# Substitutions in a nanobody designed against RecU

The target was the Holliday junction resolvase RecU from Entomoplasmatales.

Target sequence, possibly a single domain: MIPLKNKGMFLETILNITNKKYNDENICLVNKIPTNFKILSNEFSDKRTFVFDQNYNCDYIGVYKGEYIEFEAKETSKKYFDFNLIRNNQNEKMQKVNNYGGLSFLIIYFSEFETYFLADYISVKQWVFNNKKRVPYEWFTKFAYEIFLSSDLKLDYLKGINNILKK

Starting nanobody (both chains numbered sequentially): QVQLVESGGGLVQAGGSLRLSCAASGSTLGGGMNGWYRQAPGKERELVAAILGKRGKAYYADSVKGRFTISRDNAKNTVYLQMNSLKPEDTAVYYCAAHDIRDSYDYWGQGTQVTVSS

The predicted pose of the binder on its target:
């Protein structure tokens, strides 16, 4: 039975379609991270125990032009992005990715303005540290990269990554 | 308490047309995200067409582009899918969906069967 109401899937659907198109075009490989579990080792037994782990990875991971990338995708109906929507374990992972030379970023949809942005994670975190948790829409218009959804359901976020890589 | 009711499905010969309707209650569709999905037996549900935002910009999967048209009538709180040049591979249950970013849920209709005979 298909539930009549479930957790929102639209931006995820768009990214799954987009990532398939990128793979089919031989441009990059990006996957959504499934629900994680961890193995609890027991040094006195051959048995392994599995538990569902907190998700320590971002929603999406991949490789593009030899660069390891991780990102979160979020939607908001507000005129700001609430940095608290990023869980602590996701923040830790994104910081480590950056510290080790990978790219960590956010894709944010602002429904009030019908705009998508790709924002460097470290830049967003730096602003939050010096200001507040609610990042205004105006910050994204100035310091993030606007990306666009094409009529065939492709969100052109690699253009945003290319912009970061030029710098 | 959003409710979506699909209608307009049925049996049609290849090359024919059908028009699906999705009437919404409990929320307005204007300014939101609305989509038509389909699921064929043994396959995963796929997005077919979407209409987004206050302007109602339309988006289509490659498999239906040029043949299907999504539209929205905000006064009737109804979303439509006009399906032309139907093929047997379009046979599926079609679901209307509405996405409400404010509560972060997708709302689904019960589905309407479309069967395209060769």
């Amino acid at each position: 039975m298909i539930p009549l109401k479930n957790k929102g899937m639209f931006l995820e659907t768009i990214l799954n379609i987009t990532n398939k198109k990128y793979n089919d075009e031989n441009i990059c490989l990006v996957n959504k991270i499934p629900t994680n579990f961890k193995i609890l080792s027991n040094e006195f037994s051959d048995k392994r125990t599995f538990v569902f782990d907190q998700n320590y990875n971002c929603d999406y991971i991949g490789v593009y032009k030899g660069e390891y990338i991780e990102f979160e995708a979020k939607e908001t109906s507000k005129k700001y992005f609430d940095f608290n929507l990023i869980r602590n374990n996701q923040n830790e992972k994104m910081q480590k990715v950056n510290n080790y030379g990978g790219l960590s970023f956010l894709i944010i949809y602002f429904s009030e303005f019908e705009t998508y942005f790709l924002a460097d994670y470290i830049s967003v975190k730096q602003w939050v540290f010096n200001n507040k948790k609610r990042v205004p829409y105006e910050w994204f218009t100035k310091f993030a990269y606007e990306i666009f959804l094409s009529s065939d359901l492709k969100l052109d976020y690699l253009k945003g990554i290319n912009n970061i890589l030029k710098k | 308490q959003v409710q979506l009711v699909e209608s307009g499905g049925g049996l049609v010969q290849a090359g024919g047309s059908l028009r699906l309707s999705c009437a919404a209650s409990g929320s307005t569709l204007g300014g939101g995200m609305n989509g038509w999905y389909r699921q064929a037996p043994g396959k995963e549900r796929e997005l077919v067409a979407a209409i987004l935002g206050k302007r109602g910009k339309a988006y289509y999967a490659d498999s239906v582009k040029g043949r299907f048209t999504i539209s929205r009538d905000n006064a009737k709180n109804t979303v439509y899918l006009q399906m032309n040049s139907l093929k047997p591979e379009d046979t599926a249950v079609y679901y209307c969906a509405a996405h409400d970013i404010r509560d972060s849920y997708d709302y689904w209709g019960q589905g309407t069967q479309v069967t395209v005979s060769s």

All structures and outcomes here were computed, so the rankings reflect predicted interfaces rather than measured affinities.

## Y107→A

The first candidate, Y107→A in the binder's CDR3, ranked far worse than the starting design. The tyrosine had rested against target K5, a contact that alanine is probably too short to keep. The complex could no longer be modelled reliably.

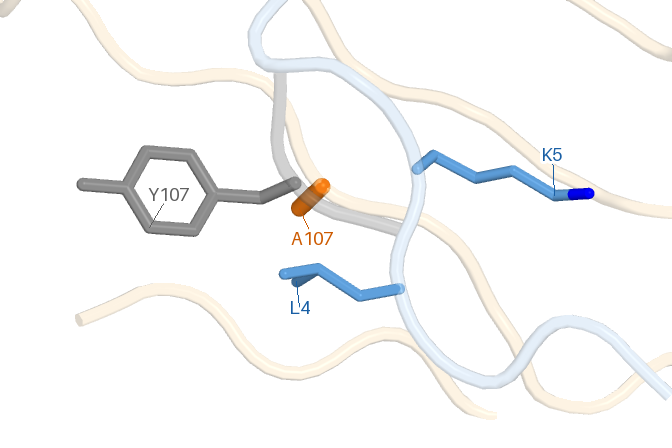
Y107→A beside target L4 and K5, with the old side chain gray, the new one orange and target residues blue. Each close-up shows one of several predicted models, with close polar atoms joined by dashes; the discussion ignores those that don't recur across predictions.

## Y59→T and Y107→S

Combining Y59→T in CDR2 with Y107→S brought a large predicted loss. The tyrosines had covered target L149, S150, S151 and L153, and target K5, respectively. With small polar replacements, no dependable pose emerged, and neither substitution could be blamed individually.

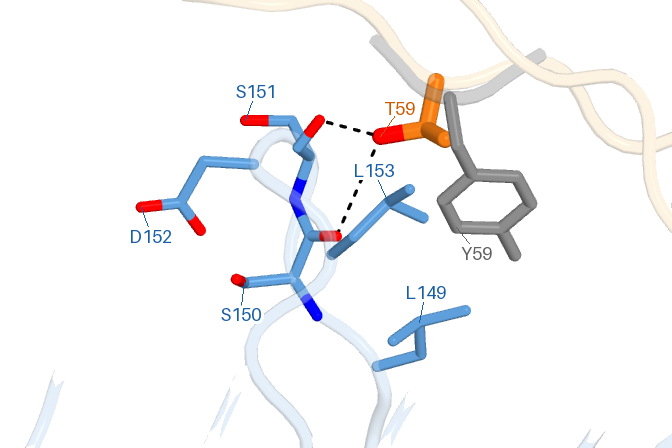
Y59→T beside target residues L149 to L153.

## H99→Y

With H99→Y in CDR3, the modelled interface deteriorated sharply. The histidine had lain against target G8, F10 and E75 and hydrogen-bonded to E75. Tyrosine may have been a poor fit there, although the uncertain pose left this unresolved.

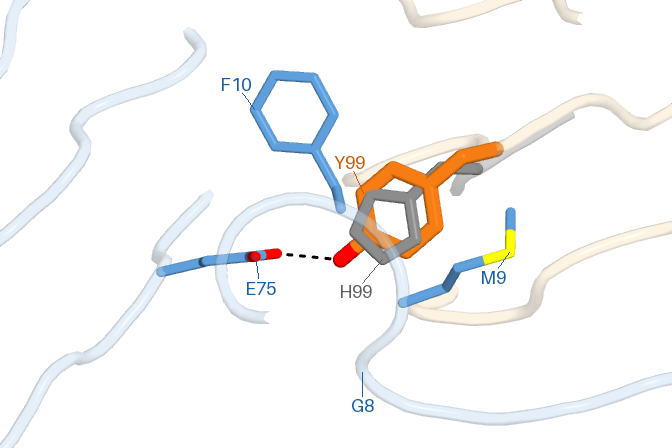
H99→Y near target G8, M9, F10 and E75.

## S104→D

The CDR3 substitution S104→D ranked worse. Serine's backbone hydrogen bond to target G8 disappeared, and the new carboxylate sat near target E75, suggesting charge repulsion. Binder contacts with target I2 and Y109 were also lost.

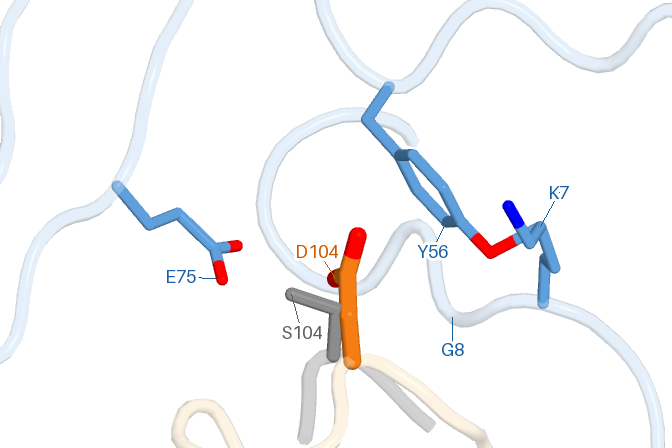
S104→D near target K7, G8, Y56 and E75.

## I101→M and S104→N

A predicted loss followed the CDR3 pair I101→M and S104→N. Methionine kept isoleucine's contacts with target E75 and Y109 but exchanged T76 and S77 for S111, while binder M33 lost Y109. Asparagine preserved the backbone bond to target G8. Altered packing around position 101 was a plausible, unisolated cause.

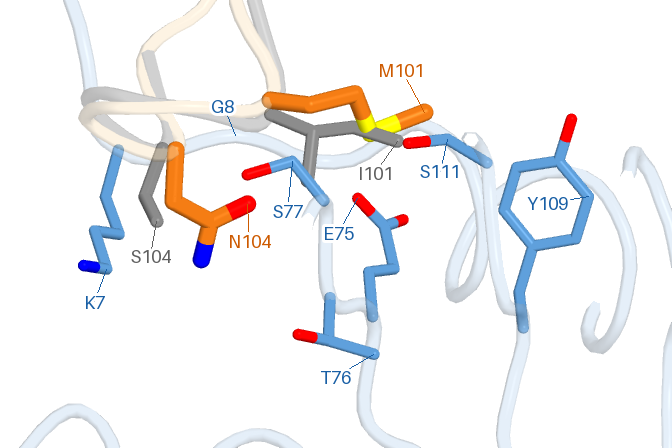
I101→M and S104→N among target K7, G8, E75, T76, S77, Y109 and S111.

## I101→G and D106→L

The candidate carrying I101→G and D106→L, both in CDR3, ranked far worse and could not be placed with confidence. Glycine removed the side chain that had nestled against target E75, T76, S77 and Y109. Leucine's side chain could not reproduce aspartate's hydrogen bond to the target M9 backbone. Their separate effects were unclear.

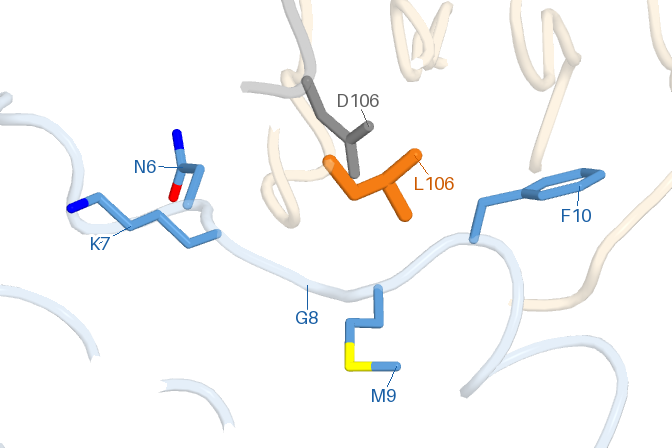
D106→L beside target residues N6 to F10.

## M33→L and H99→D

The modelled interface deteriorated with M33→L in CDR1 and H99→D. Leucine retained methionine's contact with target F10 but not Y109. Aspartate replaced histidine's packing and hydrogen bond with a negative charge beside target E75, a likely source of repulsion. Binder S104 also lost its backbone bond to target G8.

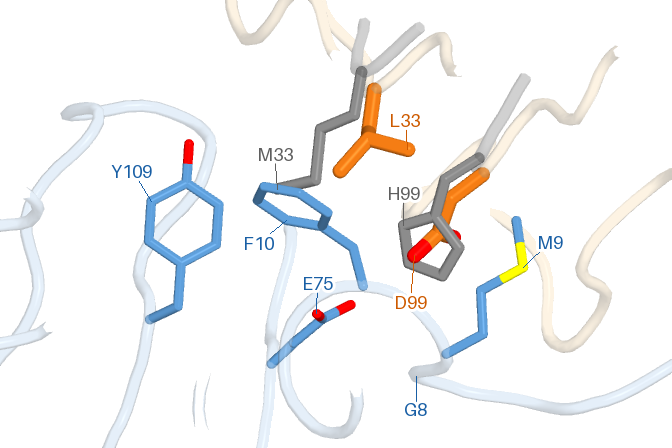
H99→D and M33→L near target G8, M9, F10, E75 and Y109.

## H99→W and Y107→R

Together, H99→W and Y107→R produced a large predicted loss. Tryptophan added bulk where histidine had met target G8, F10 and E75, and arginine put a positive charge where tyrosine had touched target K5. Either could have been unfavorable, but no trustworthy pose was available to distinguish them.

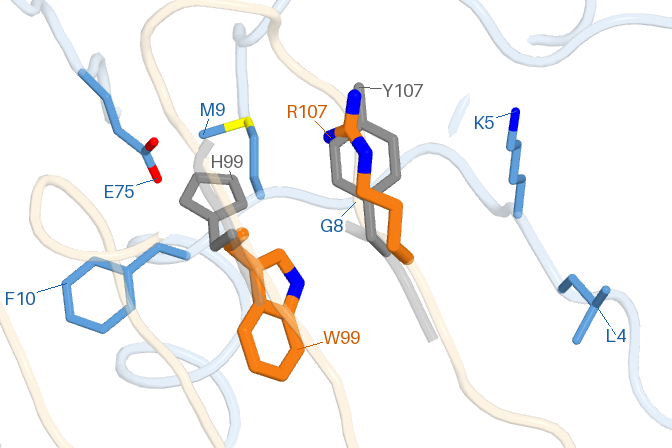
H99→W and Y107→R near target L4, K5, G8, F10 and E75.

## M33→P

M33→P ranked better and became the best design so far. Proline kept the contact with target F10 and gave up Y109, while binder framework Y37 gained packing on target F10 and T13 and a hydrogen bond to T13. Some other contacts lapsed, including binder L52 on F10. Proline may have helped by stiffening CDR1, though the contacts did not establish this.

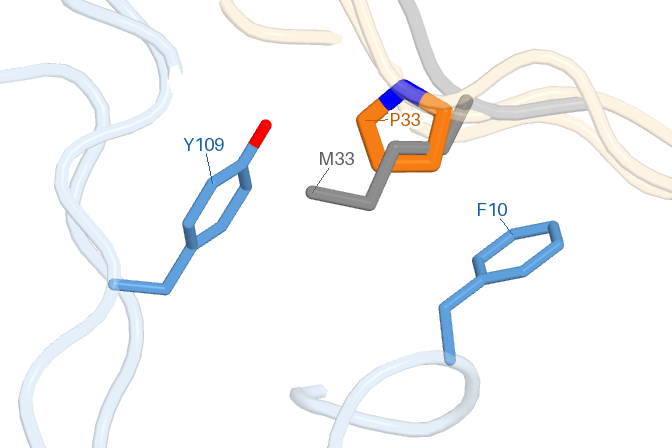
M33→P beside target F10 and Y109.

## R55→K and D106→L

Adding R55→K in CDR2 and D106→L gave a predicted gain, and both were carried forward. Lysine only grazed target E114, with which arginine had formed a salt bridge. Leucine lost aspartate's bonds to target G8 and M9 but kept the backbone bond to N6 and removed a negative charge near E75. Binder A50 and L52 now met target F10, while binder Y37 withdrew.

Relief of repulsion may have helped, although neither substitution was tested alone. Leucine's tolerance here also pointed to I101→G as the likelier cause of the earlier paired loss.

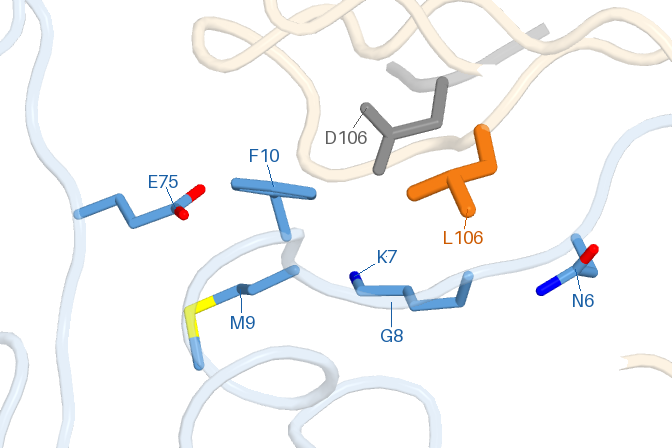
D106→L near target N6, G8, M9, F10 and E75.

## Y59→G

The modelled interface improved again with Y59→G, which was retained. Glycine made only faint contact with target S151 and L153, where tyrosine had packed broadly. However, binder L52 reached target L149, and binder K55 gained packing and a backbone hydrogen bond with target E114. Removing the ring may have let CDR2 settle differently.

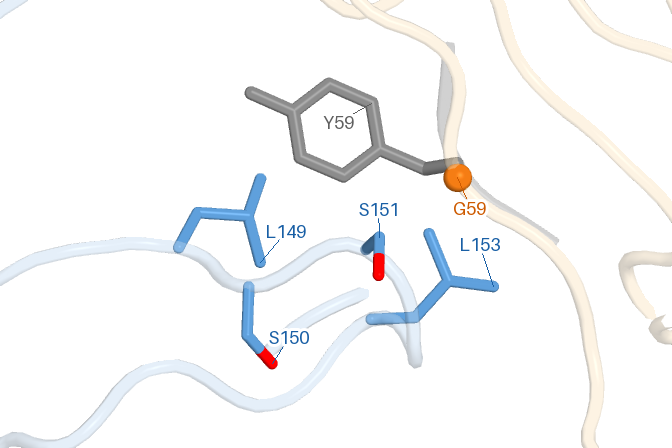
Y59→G beside target L149, S150, S151 and L153.

## I101→R

I101→R ranked far worse than the best design so far. Arginine abandoned isoleucine's contacts with target E75, T76 and Y109, instead touching S111 and making a backbone hydrogen bond there. Binder L47, A50 and L52 all lost target F10, suggesting that the long, charged side chain disturbed packing well beyond its own site.

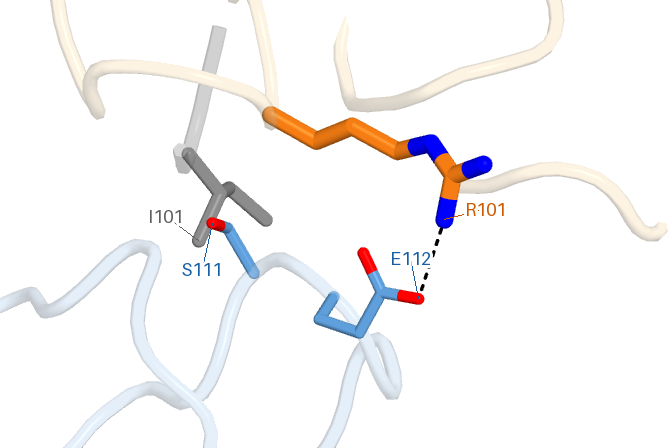
I101→R near target S111 and E112, with the old binder laid onto the new pose.

## Y105→S

The ranking was essentially unchanged by Y105→S in CDR3, which was not adopted. Tyrosine's packing along target K5, N6 and K7 dwindled to slight contact, and binder H99 lost its bond to target E75. New contacts, including a hydrogen bond from binder Y107 to target K5, may have compensated.

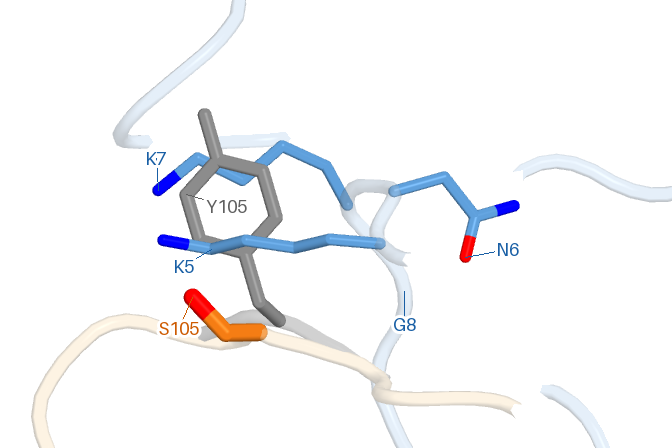
Y105→S beside target K5, N6, K7 and G8.

## A58→P and Y107→Q

Pairing A58→P in CDR2 with Y107→Q left the ranking about level, and neither was kept. Proline, like alanine, scarcely reached target S151. Glutamine exchanged packing on target K5 for a hydrogen bond to the L4 backbone. The aromatic ring thus seemed replaceable in this setting, perhaps because another interaction took over.

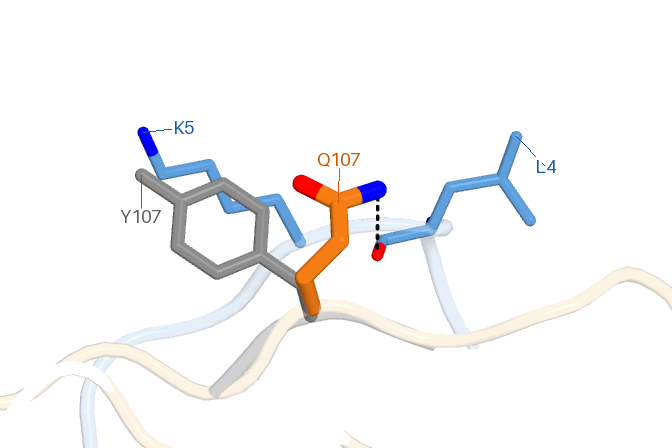
Y107→Q beside target L4 and K5.

## K55→N

K55→N yielded neither a predicted gain nor a loss, so lysine stayed. Asparagine lost the packing and backbone hydrogen bond with target E114, suggesting that this contact contributed little.

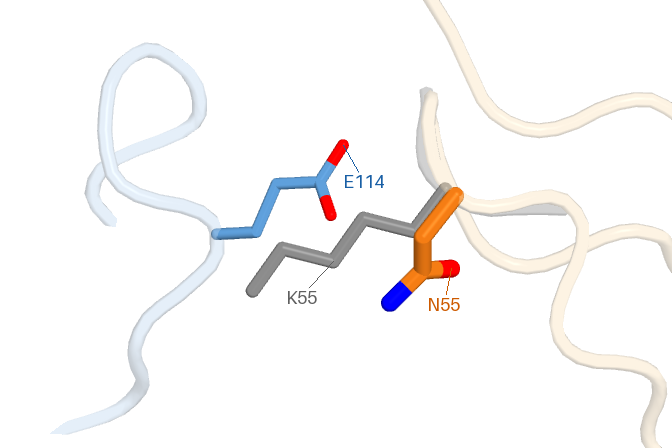
K55→N beside target E114.

## L52→I and L106→V

The candidate with L52→I in CDR2 and L106→V ranked better and became the best design so far. Isoleucine kept leucine's contacts with target F10 and L149. Valine preserved the backbone bond to target N6 and added packing on G8. Binder I101 gained target S111, while binder H99 lost its M9 contact and E75 hydrogen bond. The β-branched side chains may have fitted more snugly, but their contributions were not separated.

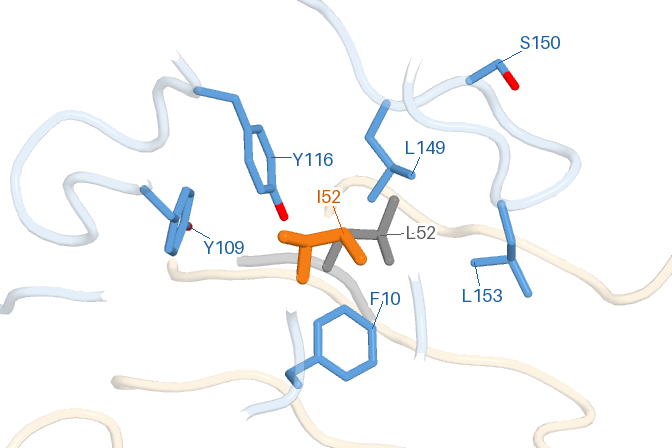
L52→I near target F10, Y109, Y116, L149, S150 and L153.

## H99→R

A large predicted loss came with H99→R. Arginine traded histidine's packing on target F10 for a salt bridge with E75, and the pose shifted. Binder I52 also lost F10. Complementary charge apparently could not make up for the disrupted hydrophobic packing.

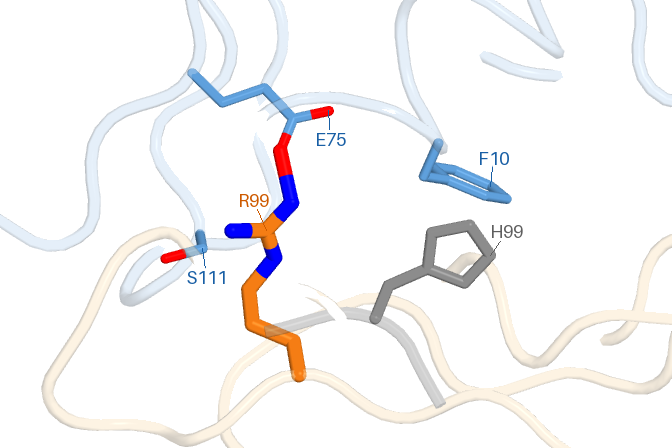
H99→R near target F10, E75 and S111.

## R102→S

R102→S in CDR3 ranked about the same and was not retained. Both side chains merely brushed target S77, consistent with a peripheral position.

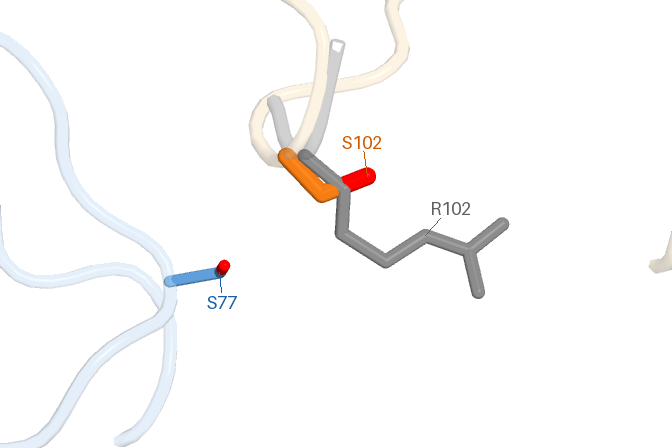
R102→S beside target S77.

## The final design and what the predictions favor

The best design overall carried M33→P, L52→I, R55→K, Y59→G and D106→V. It ranked far better than the start, with a confidently predicted interface.

Final sequence: QVQLVESGGGLVQAGGSLRLSCAASGSTLGGGPNGWYRQAPGKERELVAAIIGKKGKAGYADSVKGRFTISRDNAKNTVYLQMNSLKPEDTAVYYCAAHDIRDSYVYWGQGTQVTVSS

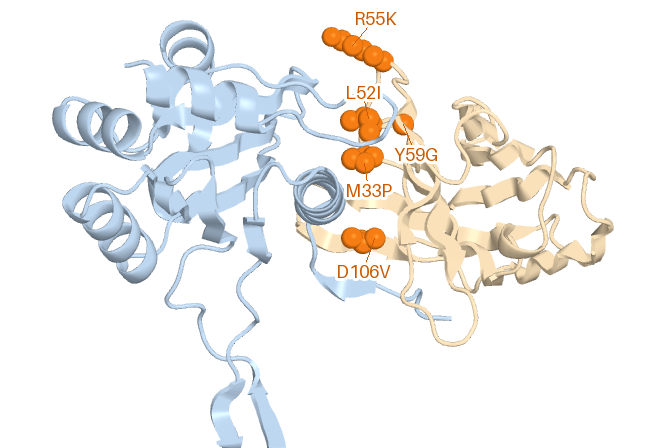
The final complex, with the target pale blue, the binder pale orange and side chains that differ from the start as orange spheres.

The predictions favored compact, largely hydrophobic packing around target F10, supplied by binder P33, L47, A50, I52 and H99. Histidine was preferred at 99, as every candidate replacing it ranked worse. Isoleucine likewise remained the choice at 101, against target E75, T76, S77, Y109 and S111.

Binder S104, V106 and W108 made backbone hydrogen bonds to target G8, N6 and L4, with a small nonpolar side chain suiting 106. Tyrosine at 107 covered target K5, and glutamine was tolerated there in one pairing. Near target S151, glycine was favored over tyrosine at binder position 59. Framework Y60 and K65 bonded to S151, and D62 paired with target K21, though these positions went untested. Binder positions 55, 102 and 105 appeared more permissive.

The predictions argued against acidic side chains near target E75, larger residues at binder position 99, arginine at 101 and alanine at 107. Above all, they disfavored gaining a polar contact at the expense of the packing around target F10.